A binder for this site on Enhancer of rudimentary homolog has to cover hydrophobic side chains while accommodating the acids and bases that lie among them. The surface combines helices, which present mostly side chains, with a loop whose backbone is available for hydrogen bonding. Every structure and outcome here comes from computational prediction, and no binding has been measured.

The target, from Parachela, has this sequence: MAHTILLLQTTANPASRTYCDYETEDECLEGICRIFELNLRKSMPGEGSITYDIRDLYDFIDRLEDISIMVSQEPKGSPLYLPRGKQFIKEAIYELLLRVRNKQ

The starting binder is this nanobody: QVQLVESGGGPVEAGGSLRLSCAASGRTSGIRNMAWFRQAPGKEREFLSVLSLLSGLTSIADSVKGRFTMSRDPAKITVYLQMNGLKPEDTAVYYCAASSLPLILRPSDLGNYADWGQGTQVTVSS

Backbone model:
Amino acid sequence: MAHTILLLQTTANPASRTYCDYETEDECLEGICRIFELNLRKSMPGEGSITYDIRDLYDFIDRLEDISIMVSQEPKGSPLYLPRGKQFIKEAIYELLLRVRNKQ
Amino acid sequence: QVQLVESGGGPVEAGGSLRLSCAASGRTSGIRNMAWFRQAPGKEREFLSVLSLLSGLTSIADSVKGRFTMSRDPAKITVYLQMNGLKPEDTAVYYCAASSLPLILRPSDLGNYADWGQGTQVTVSS
């Protein structure tokens, strides 16, 4: 269980910088999935057929000006966080989706 | 731990309409998506539609696009399938399904859905 901080800049404008923290890495990755889905909703409001696949998620992540997650190091209580970039996030989300699917 | 109960099926004449309902009860807080499938005799279950409980976004199968619409009750964990222009080939048992996945990437994959209703029969006469 690793406290994780999401650092996000959606556009080139520095005012679009934000952060969120999560109790675990998985919760952070799920948060990124929520951000993606709500972004799709804004661009396609109403009742349309909206089909997406993992490539749409990856394209969304690639279009962000910047995104990283800061993962707390073990053992617990460590002040150090490991930064993870776009490629790590993409792979981690894919693996999360597989784990949740297999467990349900 | 999640119970899904479909209703609204029955006989209907070709060209007619039906609205199916699916109510979720039990441990529903983990449900992120709800879907409709159908199964005609001798065929595999066919994906029809999925709706995100987070965003209200829907995806609908090409075979029924323009005739079927999925929606939800904002006050409770209930989803609907509005079926218009019904044809004899729509005759099937219609199933509701639920998923805890944060995203559904391939909605036709049955493995995405842990919880299934018992189904409601729709019979379209010619």

Residues are numbered sequentially along each chain, without an antibody numbering scheme. At the start, binder L101, P102, L103 and L105 in CDR3 cover a patch that includes target C33, F36, Y52 and L97. CDR2 lies against target E37, its helical neighbors and the loop residue I50, while the later part of CDR3 reaches target R101 and Q104. Each round makes one or two swaps in the working design, the best binder so far, and is compared with it.

Round 1 makes the swap G56->D in CDR2, and predicted affinity is higher. The glycine has no steady contact with the target, and the aspartate only grazes target R41. Elsewhere, binder I104 gains a backbone hydrogen bond to target Y52, and binder R32 no longer sits near the like charge of target R34, although binder S59 loses its hydrogen bond to the backbone of target I50. Attraction to the arginine or a less flexible CDR2 could contribute, but so light a contact does not settle the cause. D56 enters the working design.

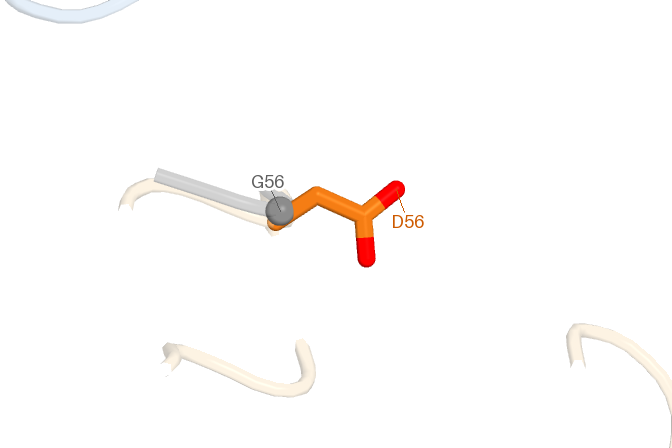
The swap G56->D is shown with the old residue in gray and the new in orange; target residues, blue in these close-ups, are too distant to appear here. Dashes in these pictures mark polar contacts in a single prediction; the discussion ignores those that don't recur across predictions.

Round 2 combines S55->Q in CDR2 with L103->Y in CDR3, and the pair is predicted to be very harmful. Before the swaps, binder S55 hydrogen-bonds to target E37, and binder L103 nestles among target C33, F36, Y52 and L97. Afterward the binder cannot be placed reliably, so its new contacts are unknown. Both replacements are larger, and tyrosine brings a hydroxyl to a mostly nonpolar pocket, so crowding at either position is plausible. Neither swap is kept.

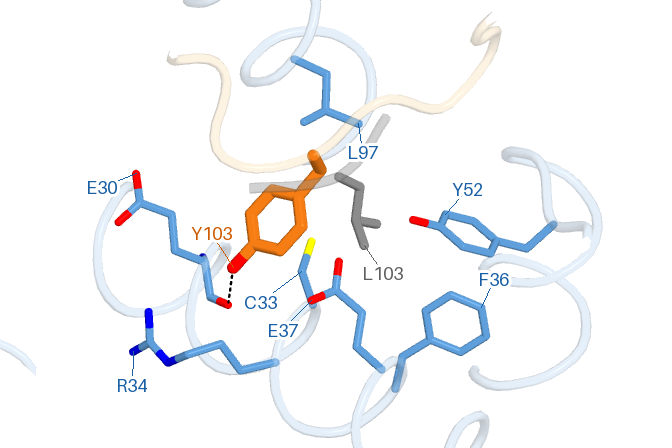
The swap L103->Y is shown with target C33, F36, E37, Y52, L97 and their neighbors.

In round 3, N33->Q in CDR1 and S100->R in CDR3 together are expected to enhance affinity. Binder N33 has no steady contact, whereas the longer glutamine just reaches target E37. Binder R100 retains the serine's backbone hydrogen bond to target Q104 and trades its side-chain hydrogen bond for packing against that residue.

The rest of the interface adjusts too. Binder R32 forms a salt bridge with target E30, binder L54 gains a backbone hydrogen bond to target R34, and contact with target L38 passes from binder L54 to S55. The benefit may lie partly in these indirect changes, and it cannot be assigned to either swap alone. Both join D56 in the working design.

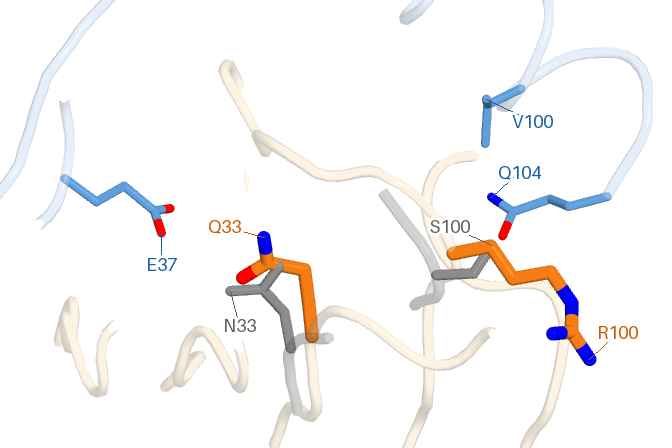
The swaps N33->Q and S100->R appear with target E37, V100 and Q104.

Round 4 tries P102->F and N112->S in CDR3, leaving predicted affinity about the same. Phenylalanine keeps the proline's contacts with target E30, C33 and L97 and extends to L96 and V100. Serine reproduces the asparagine's hydrogen bonds to target R101 and Q104. However, binder L101 and L105 both lose contact with target L97, so the ring may be redistributing hydrophobic contact more than adding to it. The working design stays as it is.

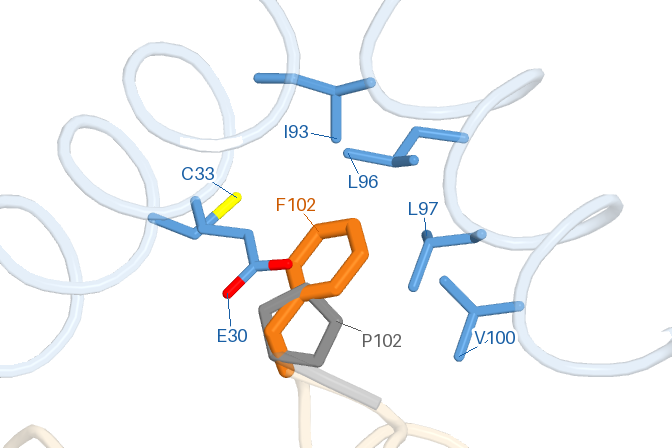
The swap P102->F is drawn beside target E30, C33, I93, L96, L97 and V100.

With L57->R in CDR2, round 5 gives much weaker predicted binding. This binder leucine spans target E37, L40 and R41 on the helix and I50 and Y52 on the loop. With arginine there, no dependable arrangement of the complex emerges. Although target E37 offers an opposite charge, arginine would also put a charged group near target R41 and among nonpolar side chains, which probably suit leucine much better. This single swap isolates binder position 57 as sensitive, and the leucine stays.

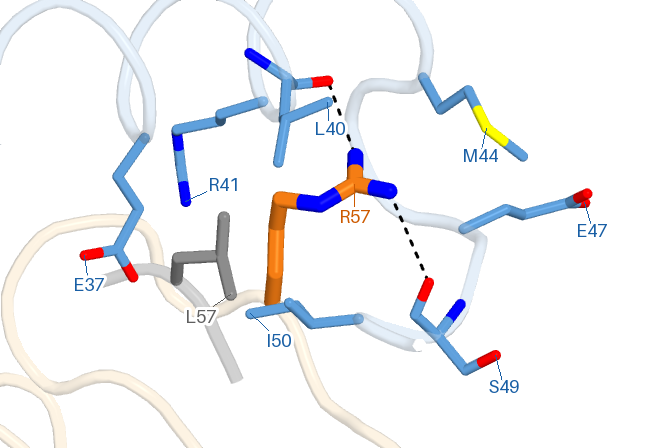
The swap L57->R is shown among target residues including E37, L40, R41, M44 and I50.

Round 6 pairs R32->H in CDR1 with G111->E in CDR3, a combination predicted to be harmless but no improvement. Histidine still touches target E30 but gives up the arginine's salt bridge. Glutamate forms a salt bridge with target R101, which the glycine only brushes. The lost and gained charge pairs may cancel, or each may be worth little in competition with water. Neither swap is carried forward.

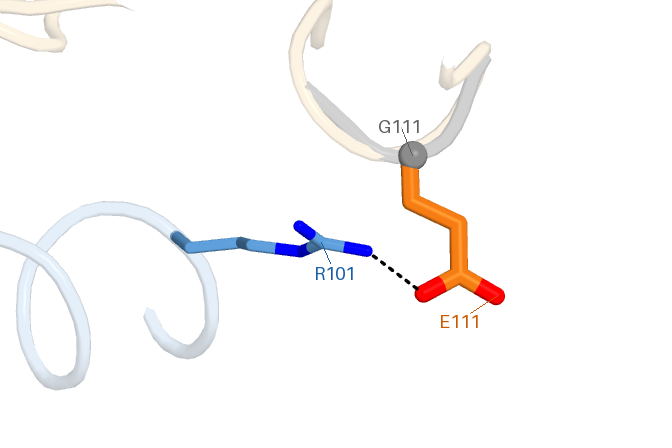
The swap G111->E appears next to target R101.

Round 7 introduces S52->N in CDR2 and P102->L in CDR3, and predicted affinity is far lower. Asparagine keeps the serine's hydrogen bond to target E37 and also presses against that residue. Leucine retains the proline's contacts with target E30 and C33 but loses L97. Nearby, binder I104 loses its backbone hydrogen bond to target Y52, and binder L105 parts from target L97. CDR3 may be seated less well, but these modest changes do not fully explain so large a drop. Bulk at position 102 is an unlikely sole cause, given the tolerated phenylalanine of round 4. Both swaps are dropped.

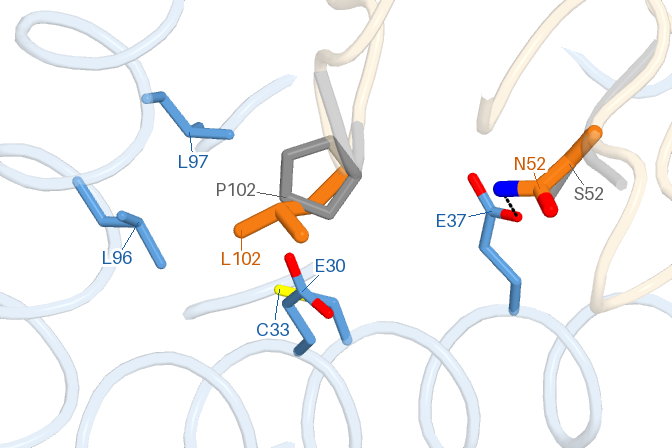
The swaps S52->N and P102->L are drawn with target E30, C33, E37, L96 and L97.

In round 8, T58->I in CDR2 makes little difference to predicted binding. Threonine and isoleucine form the same backbone-to-backbone hydrogen bond with target I50. Both are beta-branched and suit an extended chain, so the threonine hydroxyl appears dispensable. The working design keeps T58.

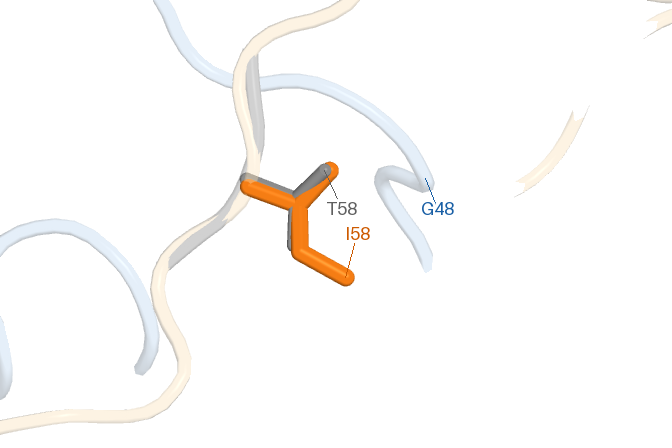
The swap T58->I is shown near target G48.

Round 9 makes two CDR3 swaps, P102->Y and L105->Y, which are expected to reduce affinity sharply. In the working design, binder P102 rests against target E30, C33 and L97, while binder L105 lies across target Y52, D53, I54 and L97. The variant has no reliably modelled binding position. Two large rings with polar tips may be too much to fit around target L97, though either tyrosine could be responsible alone. The pair is discarded.

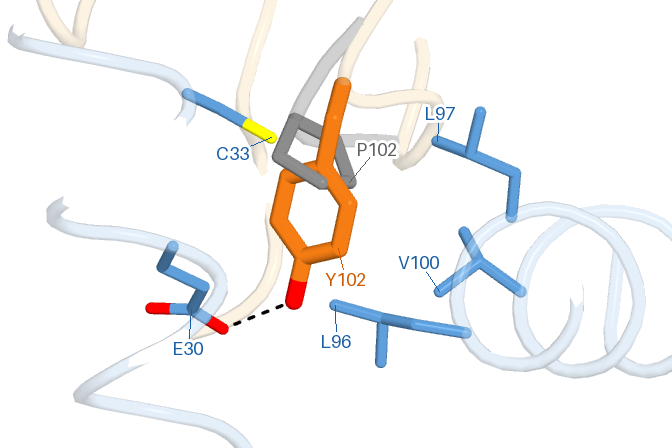
The swap P102->Y appears with target E30, C33, L96, L97 and V100.

Round 10 brings L103->P and N112->S into CDR3, and predicted binding is weaker. Proline still meets target C33 and L97 but loses the leucine's contacts with F36, E37 and Y52. Serine keeps the backbone hydrogen bond to target Q104, this time without the bond to R101. Because N112->S is also part of the neutral round 4, suspicion falls mainly on proline, which probably underfills the pocket and restricts the backbone. Neither swap is adopted.

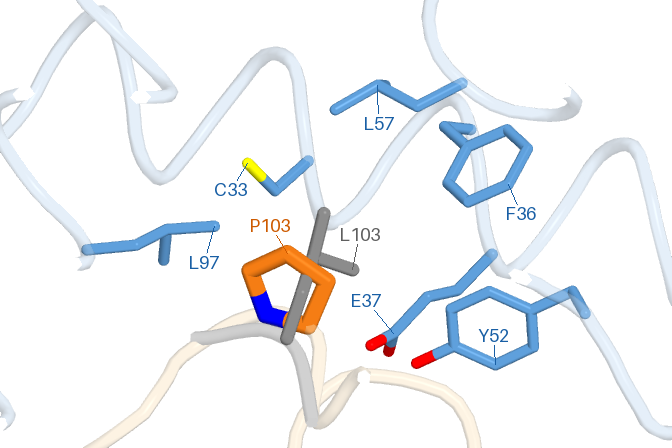
The swap L103->P is surrounded by target C33, F36, E37, Y52, L57 and L97.

For round 11, R100->H and G111->F in CDR3 leave predicted affinity essentially level. Histidine, like arginine, lies against target Q104 and makes a backbone hydrogen bond to it. Phenylalanine, for all its size, only skims target R101 and Q104, as glycine does. A hydrophobic side chain presumably earns little unless it finds a surface to bury. The working design is unchanged.

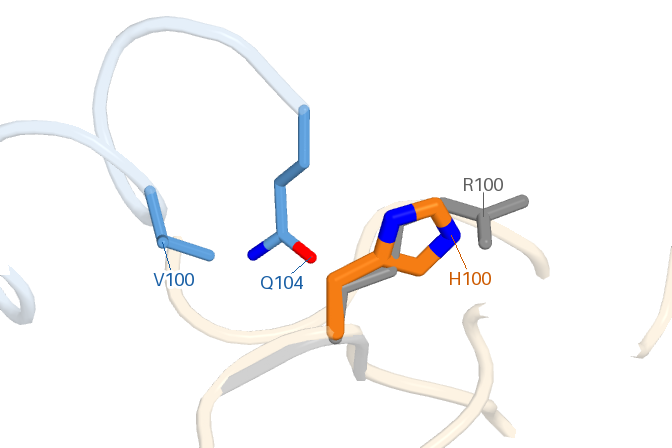
The swap R100->H is drawn with target V100 and Q104.

Round 12 tests R100->K alone, and the swap is predicted to be harmless, with no gain. Lysine keeps the backbone hydrogen bond to target Q104 but lacks the arginine's packing against it. Together with round 11, this suggests that binder position 100 has no specific need for arginine. R100 nevertheless remains, since lysine offers no predicted advantage.

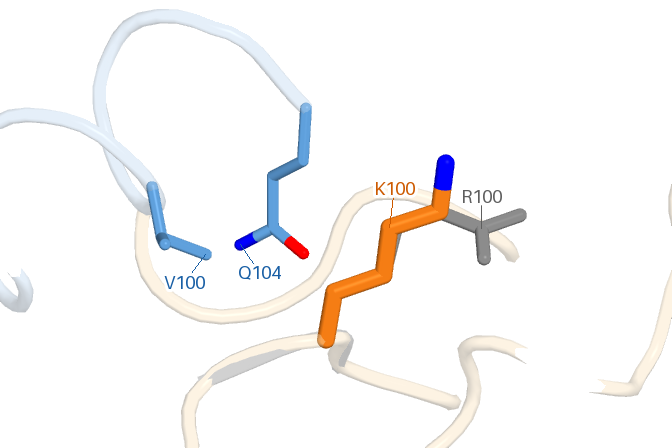
The swap R100->K is shown beside target V100 and Q104.

In round 13, L54->I in CDR2 and N112->W in CDR3 are together predicted to be harmful. Isoleucine stays against target R34 but loses the leucine's backbone hydrogen bond to it. Tryptophan preserves the backbone bond to target Q104 but replaces the hydrogen bond to R101 with packing. Binder L105 also loses contact with target D53. Each swapped position gives up a polar interaction, so either could account for the decline, and both swaps are left behind.

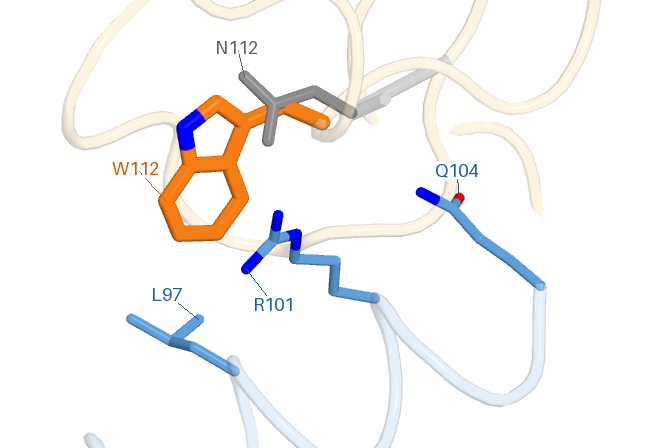
The swap N112->W appears alongside target L97, R101 and Q104.

Round 14 applies I104->L and G111->S in CDR3, with no appreciable change in predicted affinity. Leucine maintains the isoleucine's backbone hydrogen bond to target Y52. Serine turns the glycine's glancing contact with target R101 into a hydrogen bond. As in round 6, a new polar link to that arginine comes with no net benefit, perhaps because water already serves both partners well. The swaps are not retained.

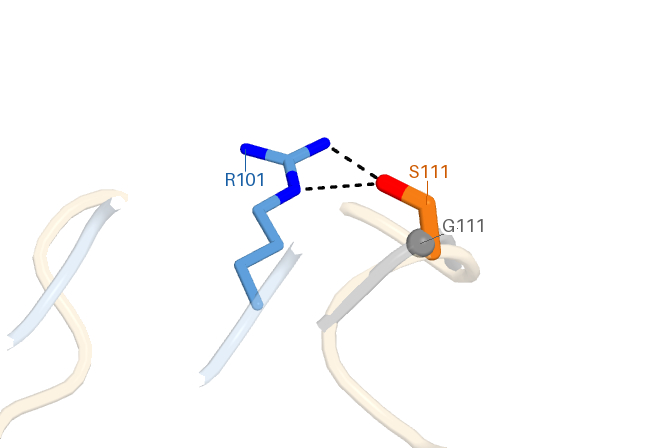
The swap G111->S is drawn next to target R101.

Round 15 couples T58->I in CDR2 with I104->S in CDR3, and predicted binding is about as strong as before. Binder position 58 still bonds through its backbone to target I50, and position 104 does the same to target Y52. Binder L105 loses touch with target L97 without evident cost. That a small polar residue can stand in for isoleucine suggests that binder position 104 contributes mainly its backbone. The working design takes neither swap.

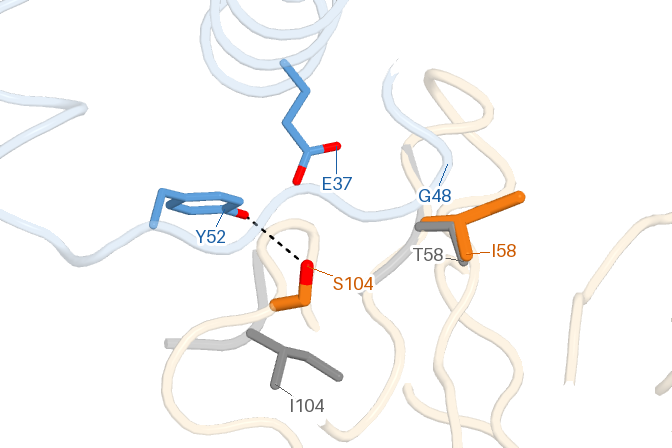
The swaps T58->I and I104->S are shown with target E37, G48 and Y52.

In round 16, L105->M in CDR3 is expected neither to enhance nor to reduce affinity. Methionine keeps the leucine's contacts with target Y52, D53 and I54, though not L97. Contacts along the target loop also rearrange: the backbone pairing of binder T58 with target I50 disappears, and one between binder I60 and target G48 appears. A flexible nonpolar chain of similar size seems an adequate substitute, but L105 stays.

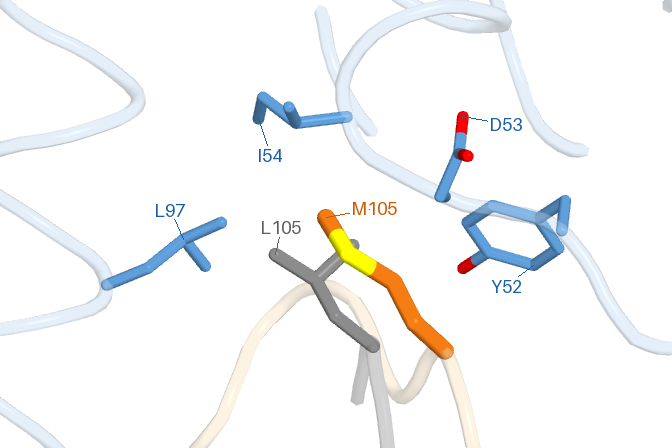
The swap L105->M appears among target Y52, D53, I54 and L97.

Round 17 makes R32->K in CDR1 and L54->Q in CDR2, and predicted affinity holds steady. Lysine preserves the salt bridge with target E30 and also lies against it. Glutamine retains both the packing and the backbone hydrogen bond that leucine makes with target R34. Binder position 54 thus appears to accept a polar side chain. Unlike the isoleucine of round 13, neither leucine nor glutamine branches next to the backbone, which may help that bond survive. Neither swap goes forward.

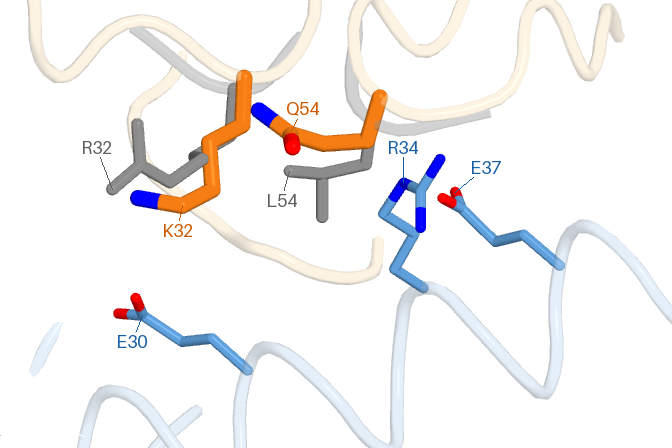
The swaps R32->K and L54->Q are drawn with target E30, R34 and E37.

With I104->Q in CDR3, round 18 leaves predicted binding much the same. The binder's new glutamine keeps the backbone hydrogen bond to target Y52 and adds packing against it, while binder L105 loses contact with target L97. Isoleucine, leucine, serine and glutamine all support this bond, strengthening the inference that the side chain here matters little. Binder I104 is retained.

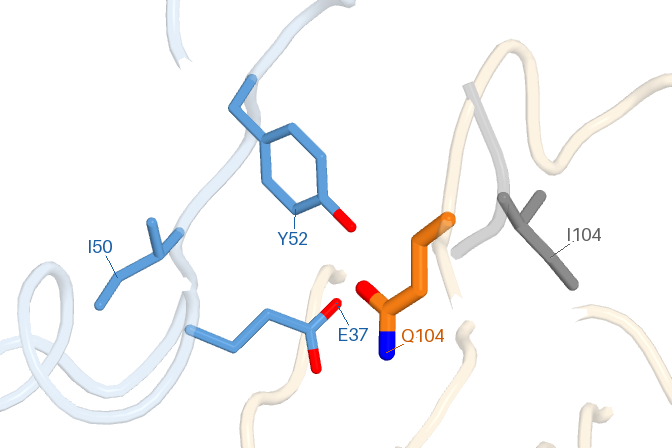
The swap I104->Q is shown with target E37, I50 and Y52.

Round 19 joins R32->Q in CDR1 to N112->K in CDR3, and predicted binding is far weaker. Glutamine loses the salt bridge to target E30 and only brushes R34. Lysine loses the hydrogen bonds to target R101 and Q104 and makes just a slight contact with V100. The whole binder shifts, costing binder L54 its backbone bond to target R34 and binder L57 its contact with target E37, although some new contacts form. The salt bridge is also absent in the neutral round 6, so repulsion between the lysine and target R101 is a plausible contributor, but the swaps are not tested separately. Both are rejected.

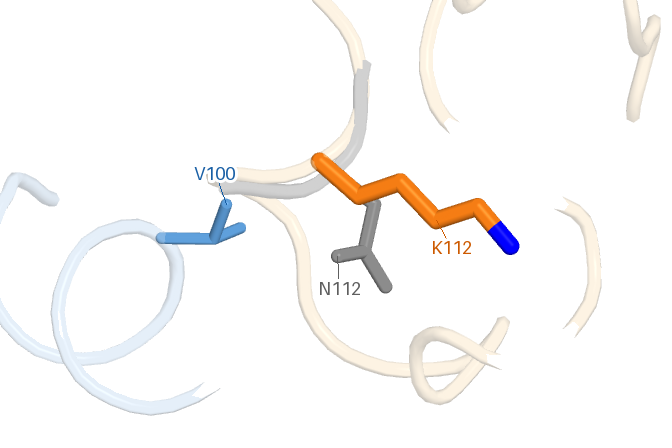
The swap N112->K appears near target V100, with the old binder superimposed on the new pose.

The best design overall is the working design from round 3, carrying N33->Q, G56->D and S100->R. Its interface is modelled with confidence, and its predicted affinity is much higher than that of the starting nanobody.

Its sequence is: QVQLVESGGGPVEAGGSLRLSCAASGRTSGIRQMAWFRQAPGKEREFLSVLSLLSDLTSIADSVKGRFTMSRDPAKITVYLQMNGLKPEDTAVYYCAASRLPLILRPSDLGNYADWGQGTQVTVSS

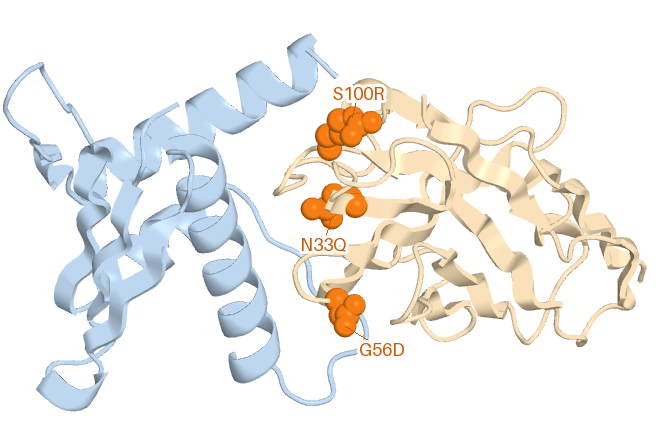
The whole final complex is shown with the target in pale blue, the binder in pale orange and the side chains that differ from the start as orange spheres.

The predictions favor a binder built around medium-sized nonpolar side chains. Binder L57 spans the target's helix and loop, L103 fills the pocket by target C33, F36 and Y52, and binder L101, P102 and L105 gather around target L97. Methionine is tolerated at binder position 105, as is phenylalanine at 102 in the pair tested. Arginine at 57 is the clearest thing to avoid. Tyrosine at 102, 103 or 105, leucine at 102 and proline at 103 are also suspect, though that evidence comes from paired swaps.

Around this core, the predictions favor keeping binder D56 and the Q33 and R100 pair, with small serines at 52 and 55 to hydrogen-bond with target E37. Leucine or glutamine suits binder position 54, and arginine or lysine at 32 pairs with target E30. Binder position 112 does best with a small, neutral polar residue facing target R101 and Q104, while lysine and tryptophan there belong to pairs with lower predicted affinity. Binder positions 58, 100 and 104 appear to work mainly through their backbones, and they, along with 111, allow the most freedom in side chain.